# Mutating a minibinder against an Oscillatoriales pentapeptide repeat protein

The target was a pentapeptide repeat-containing protein from Oscillatoriales, possibly a single domain of it.

Target sequence: MNTGELLERYARGERDFSGLDLHQVNLAGAILWRANFADANLVKSNLKGTILIRADLSQVDLRGALLAKADLRLAKLSLADLRGADLSGADLRYTNLQGANLTGAFLHRADLTGADLSDTNLTDAVLTEAILSQVDLSKTIVQNVRLNPAIEAALEETTDYQTANFL

Starting binder: DTVDDLREILEDMLKLVKKAMKANPKLRKYFTKEQRNRVMELIESDDEDDLMEGMDLMDEVWDAMMAA

Here is the predicted structure of the unmutated complex.
């Protein structure tokens, strides 16, 4: 399914794009609020600035995808494969990332406030300038994670820091 | 805080609905006066459950407009 066909079906009220092969699809800037991409192949897709509020991306394959500045607030990304994805500046507030694989992902300036990162793999992820307010990392793999020391110091000065267990 | 974040999400969802209606005025009938009054009540609440109810209402409106 190509971009034009997907967007036309979405505009007609279709929400279920689960399990589809959408690798390398270009959906940059699209409004896909509440779209269901569960189990879809979105490998190396372009989702820059895409509006995915409350979308279902559970178990999706997003390896190497471009998600810079995507709006993923309240999305489901449980068990998603996000290895090497570019999530720089993405809005991930209150996302479900439970069990997701973010190994080597780029999360520079991403907002992860309130995200569920239980059982998530952040090995080798770049989290410089990311916002981690209200995040519990006690069950998260944080091996070799890159963090900005100024963000760590600011988190130590606030009461919200008590939910960030990695420091 | 969480309430401020949820209100912002609901406000942005409402903006998307309004933008769709501006682009296609025939969609206005799928966002009824009762729904408009209700969302304006909910958006002003400091209760997280009310703000989530507002989002559910916007989901319903959005789905009806896109199915039209």

Every complex described here was modelled, and every outcome was computed rather than measured.

## Step 1: E8P

Binder E8, in helix 1, formed a salt bridge with target R93. Mutating it to proline was predicted to be strongly deleterious. P8 only grazed target R73, and binder T2 and D5 lost contacts too. Proline probably disturbed the helix as well as removing the charge.

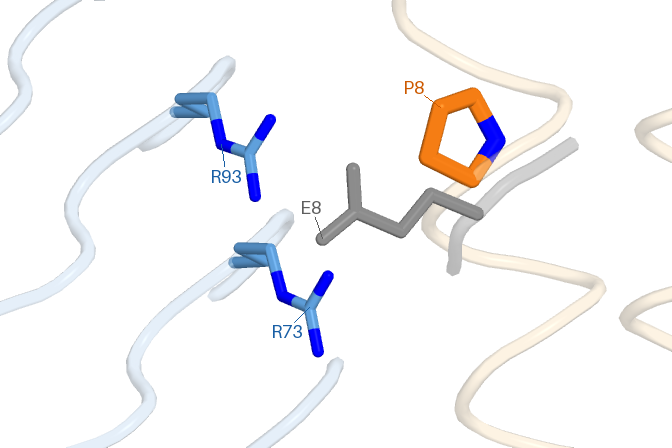
E8P beside target R73 and R93, with the old side chain gray, the new one orange and target residues blue. In every panel, a dashed line is a polar contact in that particular model; a bond that most other predictions lack is treated as absent in the text.

## Step 2: E8D and M52Y

E8D shortened the acid paired with target R93, while M52Y replaced a helix 4 methionine that brushed target R54. Predicted binding was reduced. Y52 rested against target L74, but D8 made no salt bridge. Aspartate may have lacked the reach, although neither mutation was tested alone.

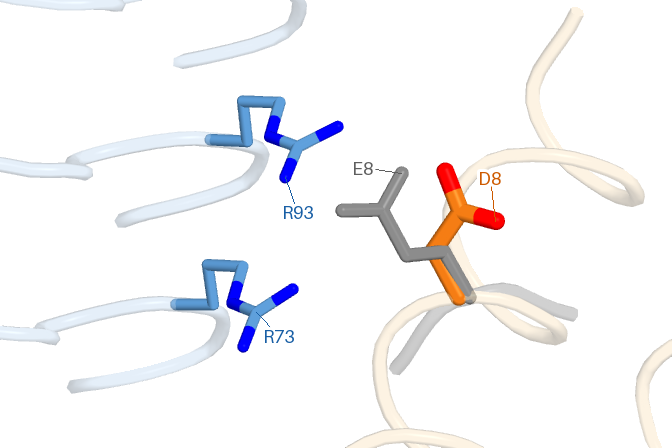
E8D with target R73 and R93.

## Step 3: D1S and M13L

Binder D1 had no lasting target contact, whereas M13 in helix 1 lay against target W33 and I53. The double mutant outperformed the start in silico and became the current lead. L13 kept both partners, and S1 lightly touched target Y94. These similar contacts did not explain the gain or reveal which mutation mattered.

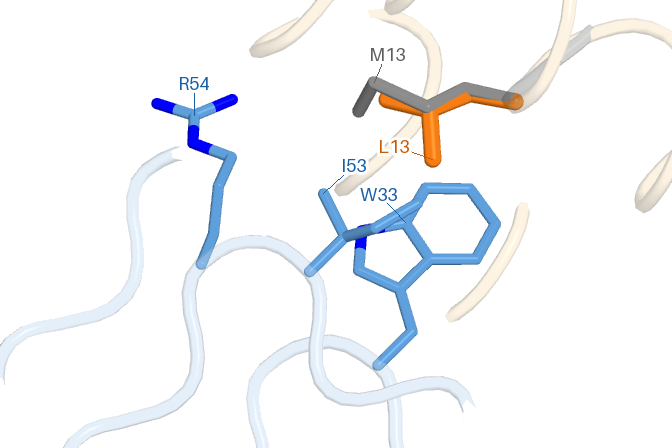
M13L with target W33, I53 and R54.

## Step 4: I9A and M66L

In the current lead, I9 in helix 1 sat against target R73 and L74, and M66 in helix 4 against target A11. Mutating both was expected to hurt. L66 reached target Y10 and R15, but A9 scarcely met R73, which also lost its salt bridge with binder E8. Alanine may have been too small to cover this patch.

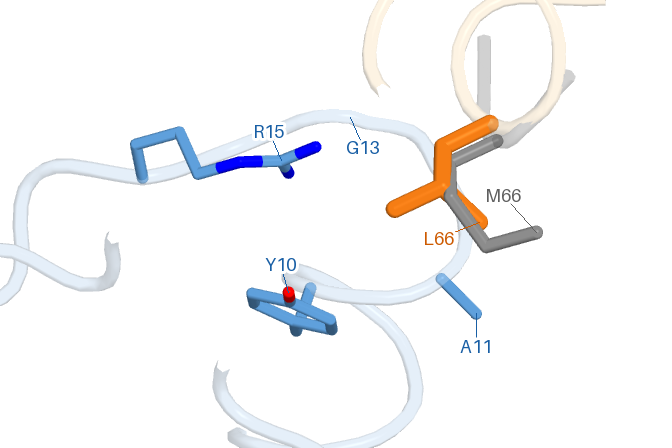
M66L among target Y10, A11, G13 and R15.

## Step 5: M66G

This mutation removed the binder side chain lying against target A11. Predicted binding improved, and M66G joined the current lead. G66 made a backbone-to-backbone hydrogen bond with target G13, as M66 had in the starting design, and binder L16 gained contact with target I51. Losing the side chain plausibly let the helix end settle against the target loop.

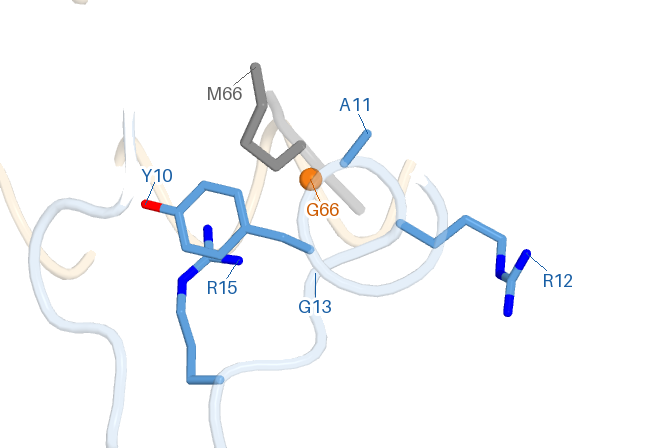
M66G near target A11, G13 and R15.

## Step 6: I9Q and W62I

Binder I9 covered target R73 and L74, while W62 in helix 4 hydrogen-bonded to target Y10 and nestled against I31 and W33. The variant underperformed badly in silico. It could not be placed reliably on the target, so its contacts were unknown. Adding polarity at one hydrophobic contact while shrinking another may have loosened both helices' hold.

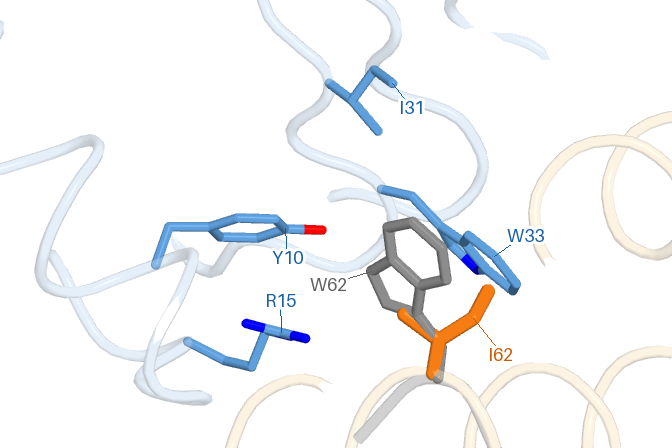
W62I, overlaid on the earlier design's pose, with target Y10, I31 and W33.

## Step 7: D5T and W62F

Binder D5, in helix 1, formed a salt bridge with target R93 and a hydrogen bond with Y94; binder W62 bonded to target Y10. Predicted binding fell sharply with these mutations. T5 still touched Y94, and F62 lay against target Y10, I31 and W33, but those polar bonds vanished, along with binder T2's contacts. Nonpolar contact was apparently insufficient at one or both positions.

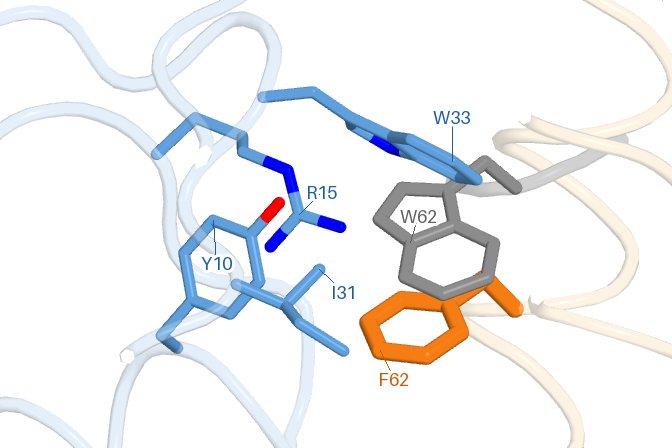
W62F with target Y10, I31 and W33.

## Step 8: A67V

Binder A67, at the end of helix 4, only skimmed target R12 and G13. Valine was predicted to be neutral and was not kept. It made no persistent contact, suggesting that this position lay at the fringe of the interface.

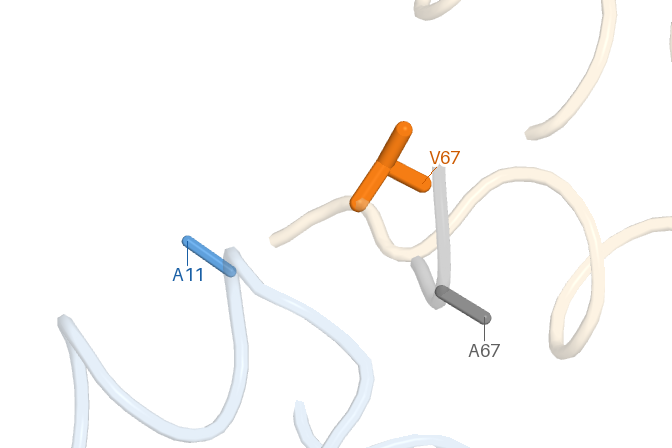
A67V near target A11, with the old binder overlaid on the new pose.

## Step 9: D12E and M55W

Binder D12 in helix 1 paired with target R73, and M55 in helix 4 leaned on target L74. Enlarging both was expected to hurt considerably. W55 contacted target R54 and L74, but E12 lost the salt bridge, and binder L16 left target I51. Either the longer acid or the bulky ring could have upset the fit.

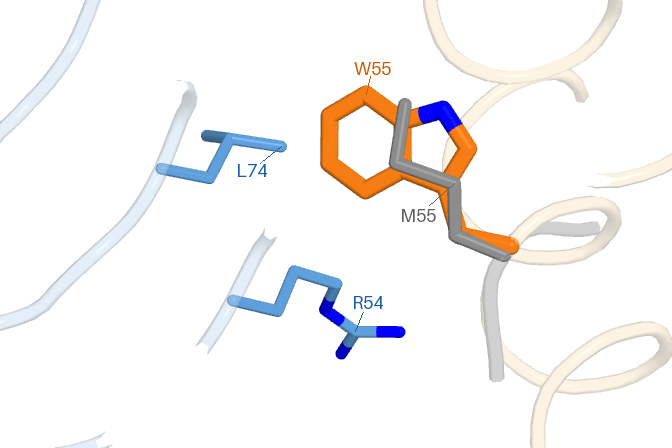
M55W beside target R54 and L74.

## Step 10: D5V and L6S

Binder D5 made polar bonds to target R93 and Y94, while its neighbor L6 had no stable target contact. The pair of mutations was predicted to be highly deleterious. V5 touched the same partners without those bonds, S6 stayed off the target, and contacts were lost along helix 1. The missing charge was a likely cause, though serine may also have weakened the binder's fold.

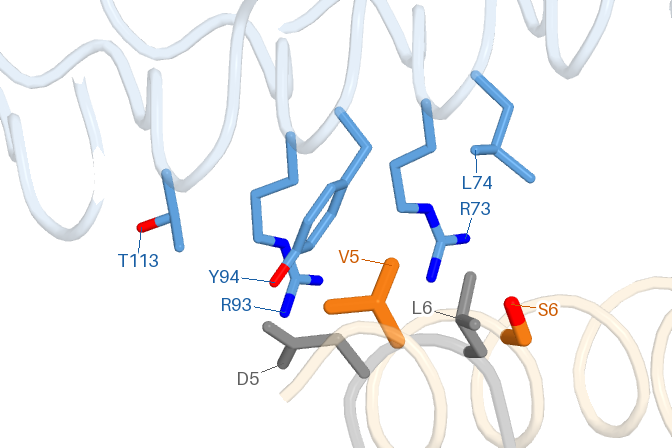
D5V and L6S with target R73, L74, R93 and Y94.

## Step 11: D63T

Binder D63, in helix 4, formed salt bridges with target R15 and R34. With threonine, predicted binding was essentially unchanged, and the current lead stayed. T63 made only glancing contact with target G13 and R15. The bridges perhaps contributed little, as often happens when water competes for charged groups.

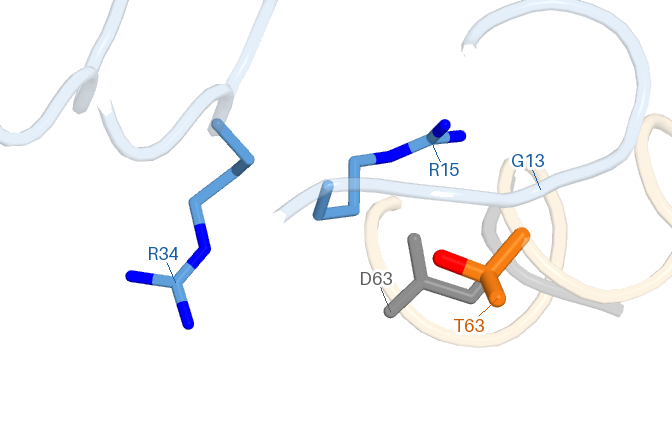
D63T with target G13, R15 and R34.

## Step 12: E8D and L13T

In the current lead, E8 bridged target R73 and R93, and L13 lay against target W33 and I53. The double mutant underperformed in silico. T13 retained its partners, while D8 again failed to form salt bridges. This echoed step 2 in suggesting that glutamate's length mattered, although the smaller, more polar threonine may have contributed.

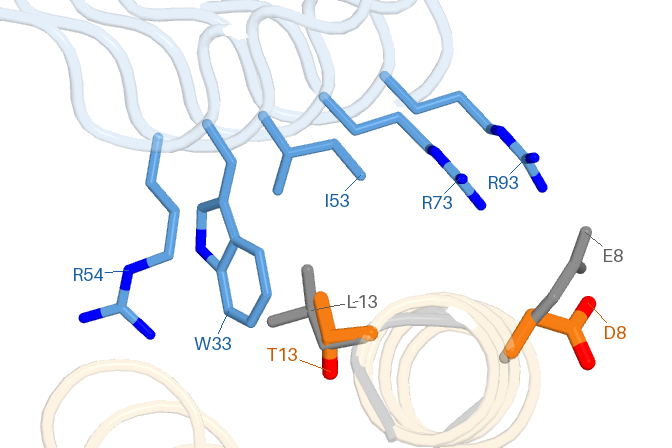
L13T and E8D with target W33, I53, R73 and R93.

## Step 13: Y30Q and M55I

Binder Y30, in helix 2, had no regular target contact, and M55 touched target L74. Together the mutations were predicted to be beneficial, and both entered the current lead. Q30 remained off the interface, while I55 contacted target R54 as well as L74. Binder T2 gained a hydrogen bond to target Y94, and binder D63 settled against target R34. Compact, branched isoleucine may have fitted better, but an indirect effect of Q30 remained possible.

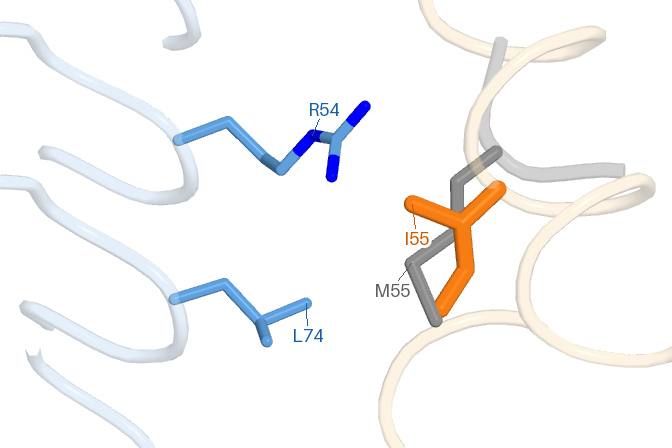
M55I beside target R54 and L74.

## Step 14: L13Q and D59N

Binder L13 touched target W33 and I53, while D59 in helix 4 hydrogen-bonded to W33 and formed salt bridges with target R34 and R54. Predicted binding was greatly reduced. Q13 lost I53, and N59 kept the hydrogen bond but not the bridges. Neutralizing an acid between arginines probably cost something, as may placing an amide on a hydrophobic patch.

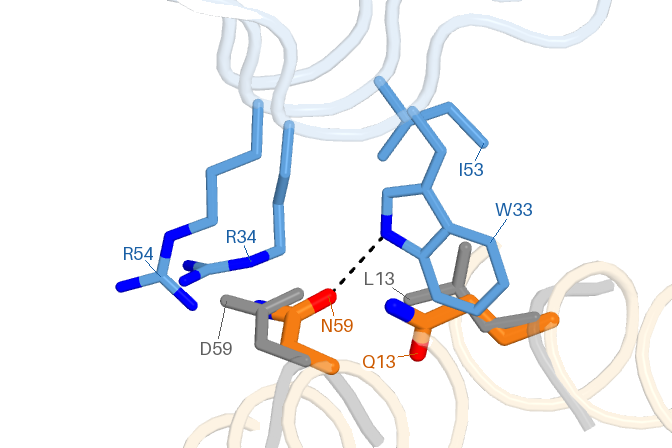
D59N and L13Q with target W33, R34, I53 and R54.

## Step 15: D5E and A67V

D5E lengthened the acid bonded to target R93 and Y94, and A67V revisited the light contact with target R12 and G13. The variant fell far behind the current lead in silico. E5 kept the salt bridge but lost the Y94 hydrogen bond, and binder E8 lost its bridge to target R73. V67 remained peripheral and had been neutral alone, so D5E was the likelier cause: geometry seemed to matter as well as charge.

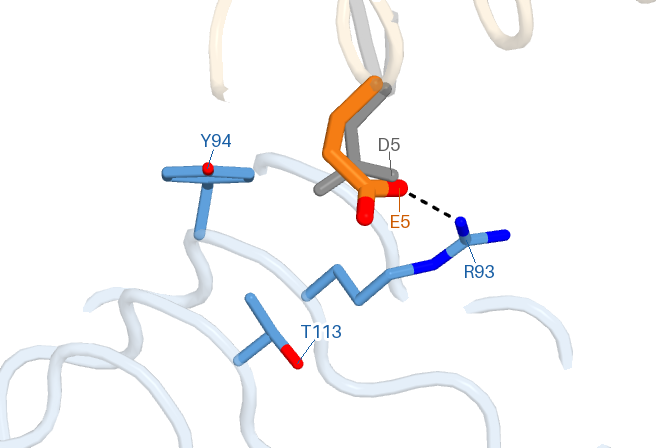
D5E with target R93, Y94 and T113.

## Step 16: L13M and D56N

L13M restored methionine at the contact with target W33 and I53, while D56N neutralized a helix 4 acid paired with target R54. The combination was predicted to be neutral and was not carried forward. M13 touched only W33, and N56 hydrogen-bonded to R54. That bond may have substituted adequately for the salt bridge, unless the mutations offset each other.

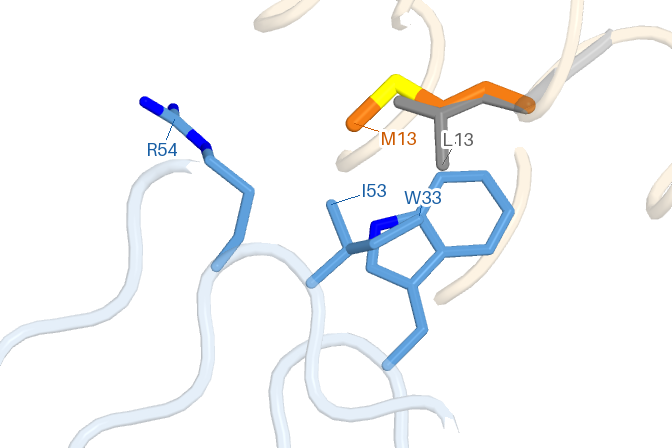
L13M with target W33, I53 and R54.

## Step 17: D59A

This mutation removed the binder carboxylate linking target W33, R34 and R54. It was expected to hurt. A59 still touched W33 and R34 but made no polar bonds, and binder L16 and V17 lost contact with W33. Tested alone, the change suggested that D59 helped seat both helices around that tryptophan.

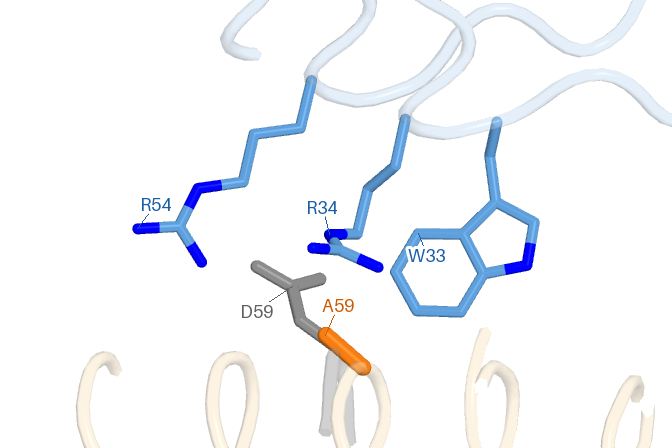
D59A with target W33, R34 and R54.

## The final design and what this target wants

The best design came from step 13 and carried D1S, M13L, Y30Q, M55I and M66G. Its predicted binding was far better than the start's, and its interface was modelled with confidence.

Final binder: STVDDLREILEDLLKLVKKAMKANPKLRKQFTKEQRNRVMELIESDDEDDLMEGIDLMDEVWDAMGAA

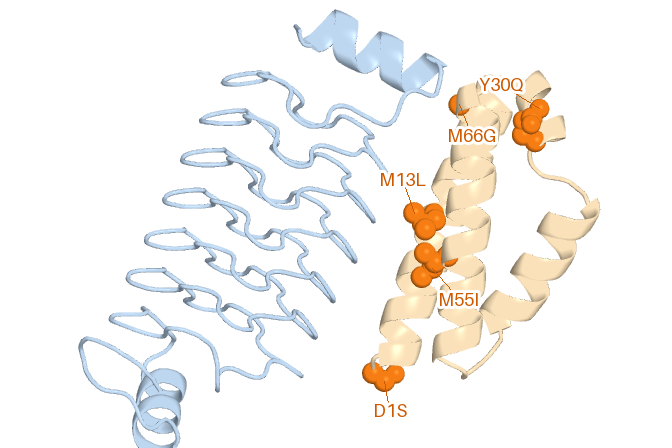
The final complex, with the target pale blue, the binder pale orange and side chains that differ from the start as orange spheres.

The predictions favored binder helices 1 and 4 covering the target's hydrophobic residues, with acids meeting the surrounding arginines. The best-supported acids were binder D5, facing target R93 and Y94, and binder D59, facing target W33, R34 and R54. Glutamate appeared to suit position 8, reaching target R73 and R93. Charge seemed more dispensable at binder positions 56 and 63.

Among nonpolar contacts, the favored binder had I9 and I55 against target L74, leucine or methionine at 13 against target W33, and W62 against target I31 and W33 with a hydrogen bond to Y10. These preferences came from paired mutations and were less certain. Glycine at 66, beside target G13, was predicted to help on its own.

The predictions argued against proline within helix 1 and against resizing or neutralizing the key acids. More tentatively, they disfavored small or polar residues at binder positions 9 and 13, a longer acid at 12 combined with a bulky ring at 55, and replacing W62.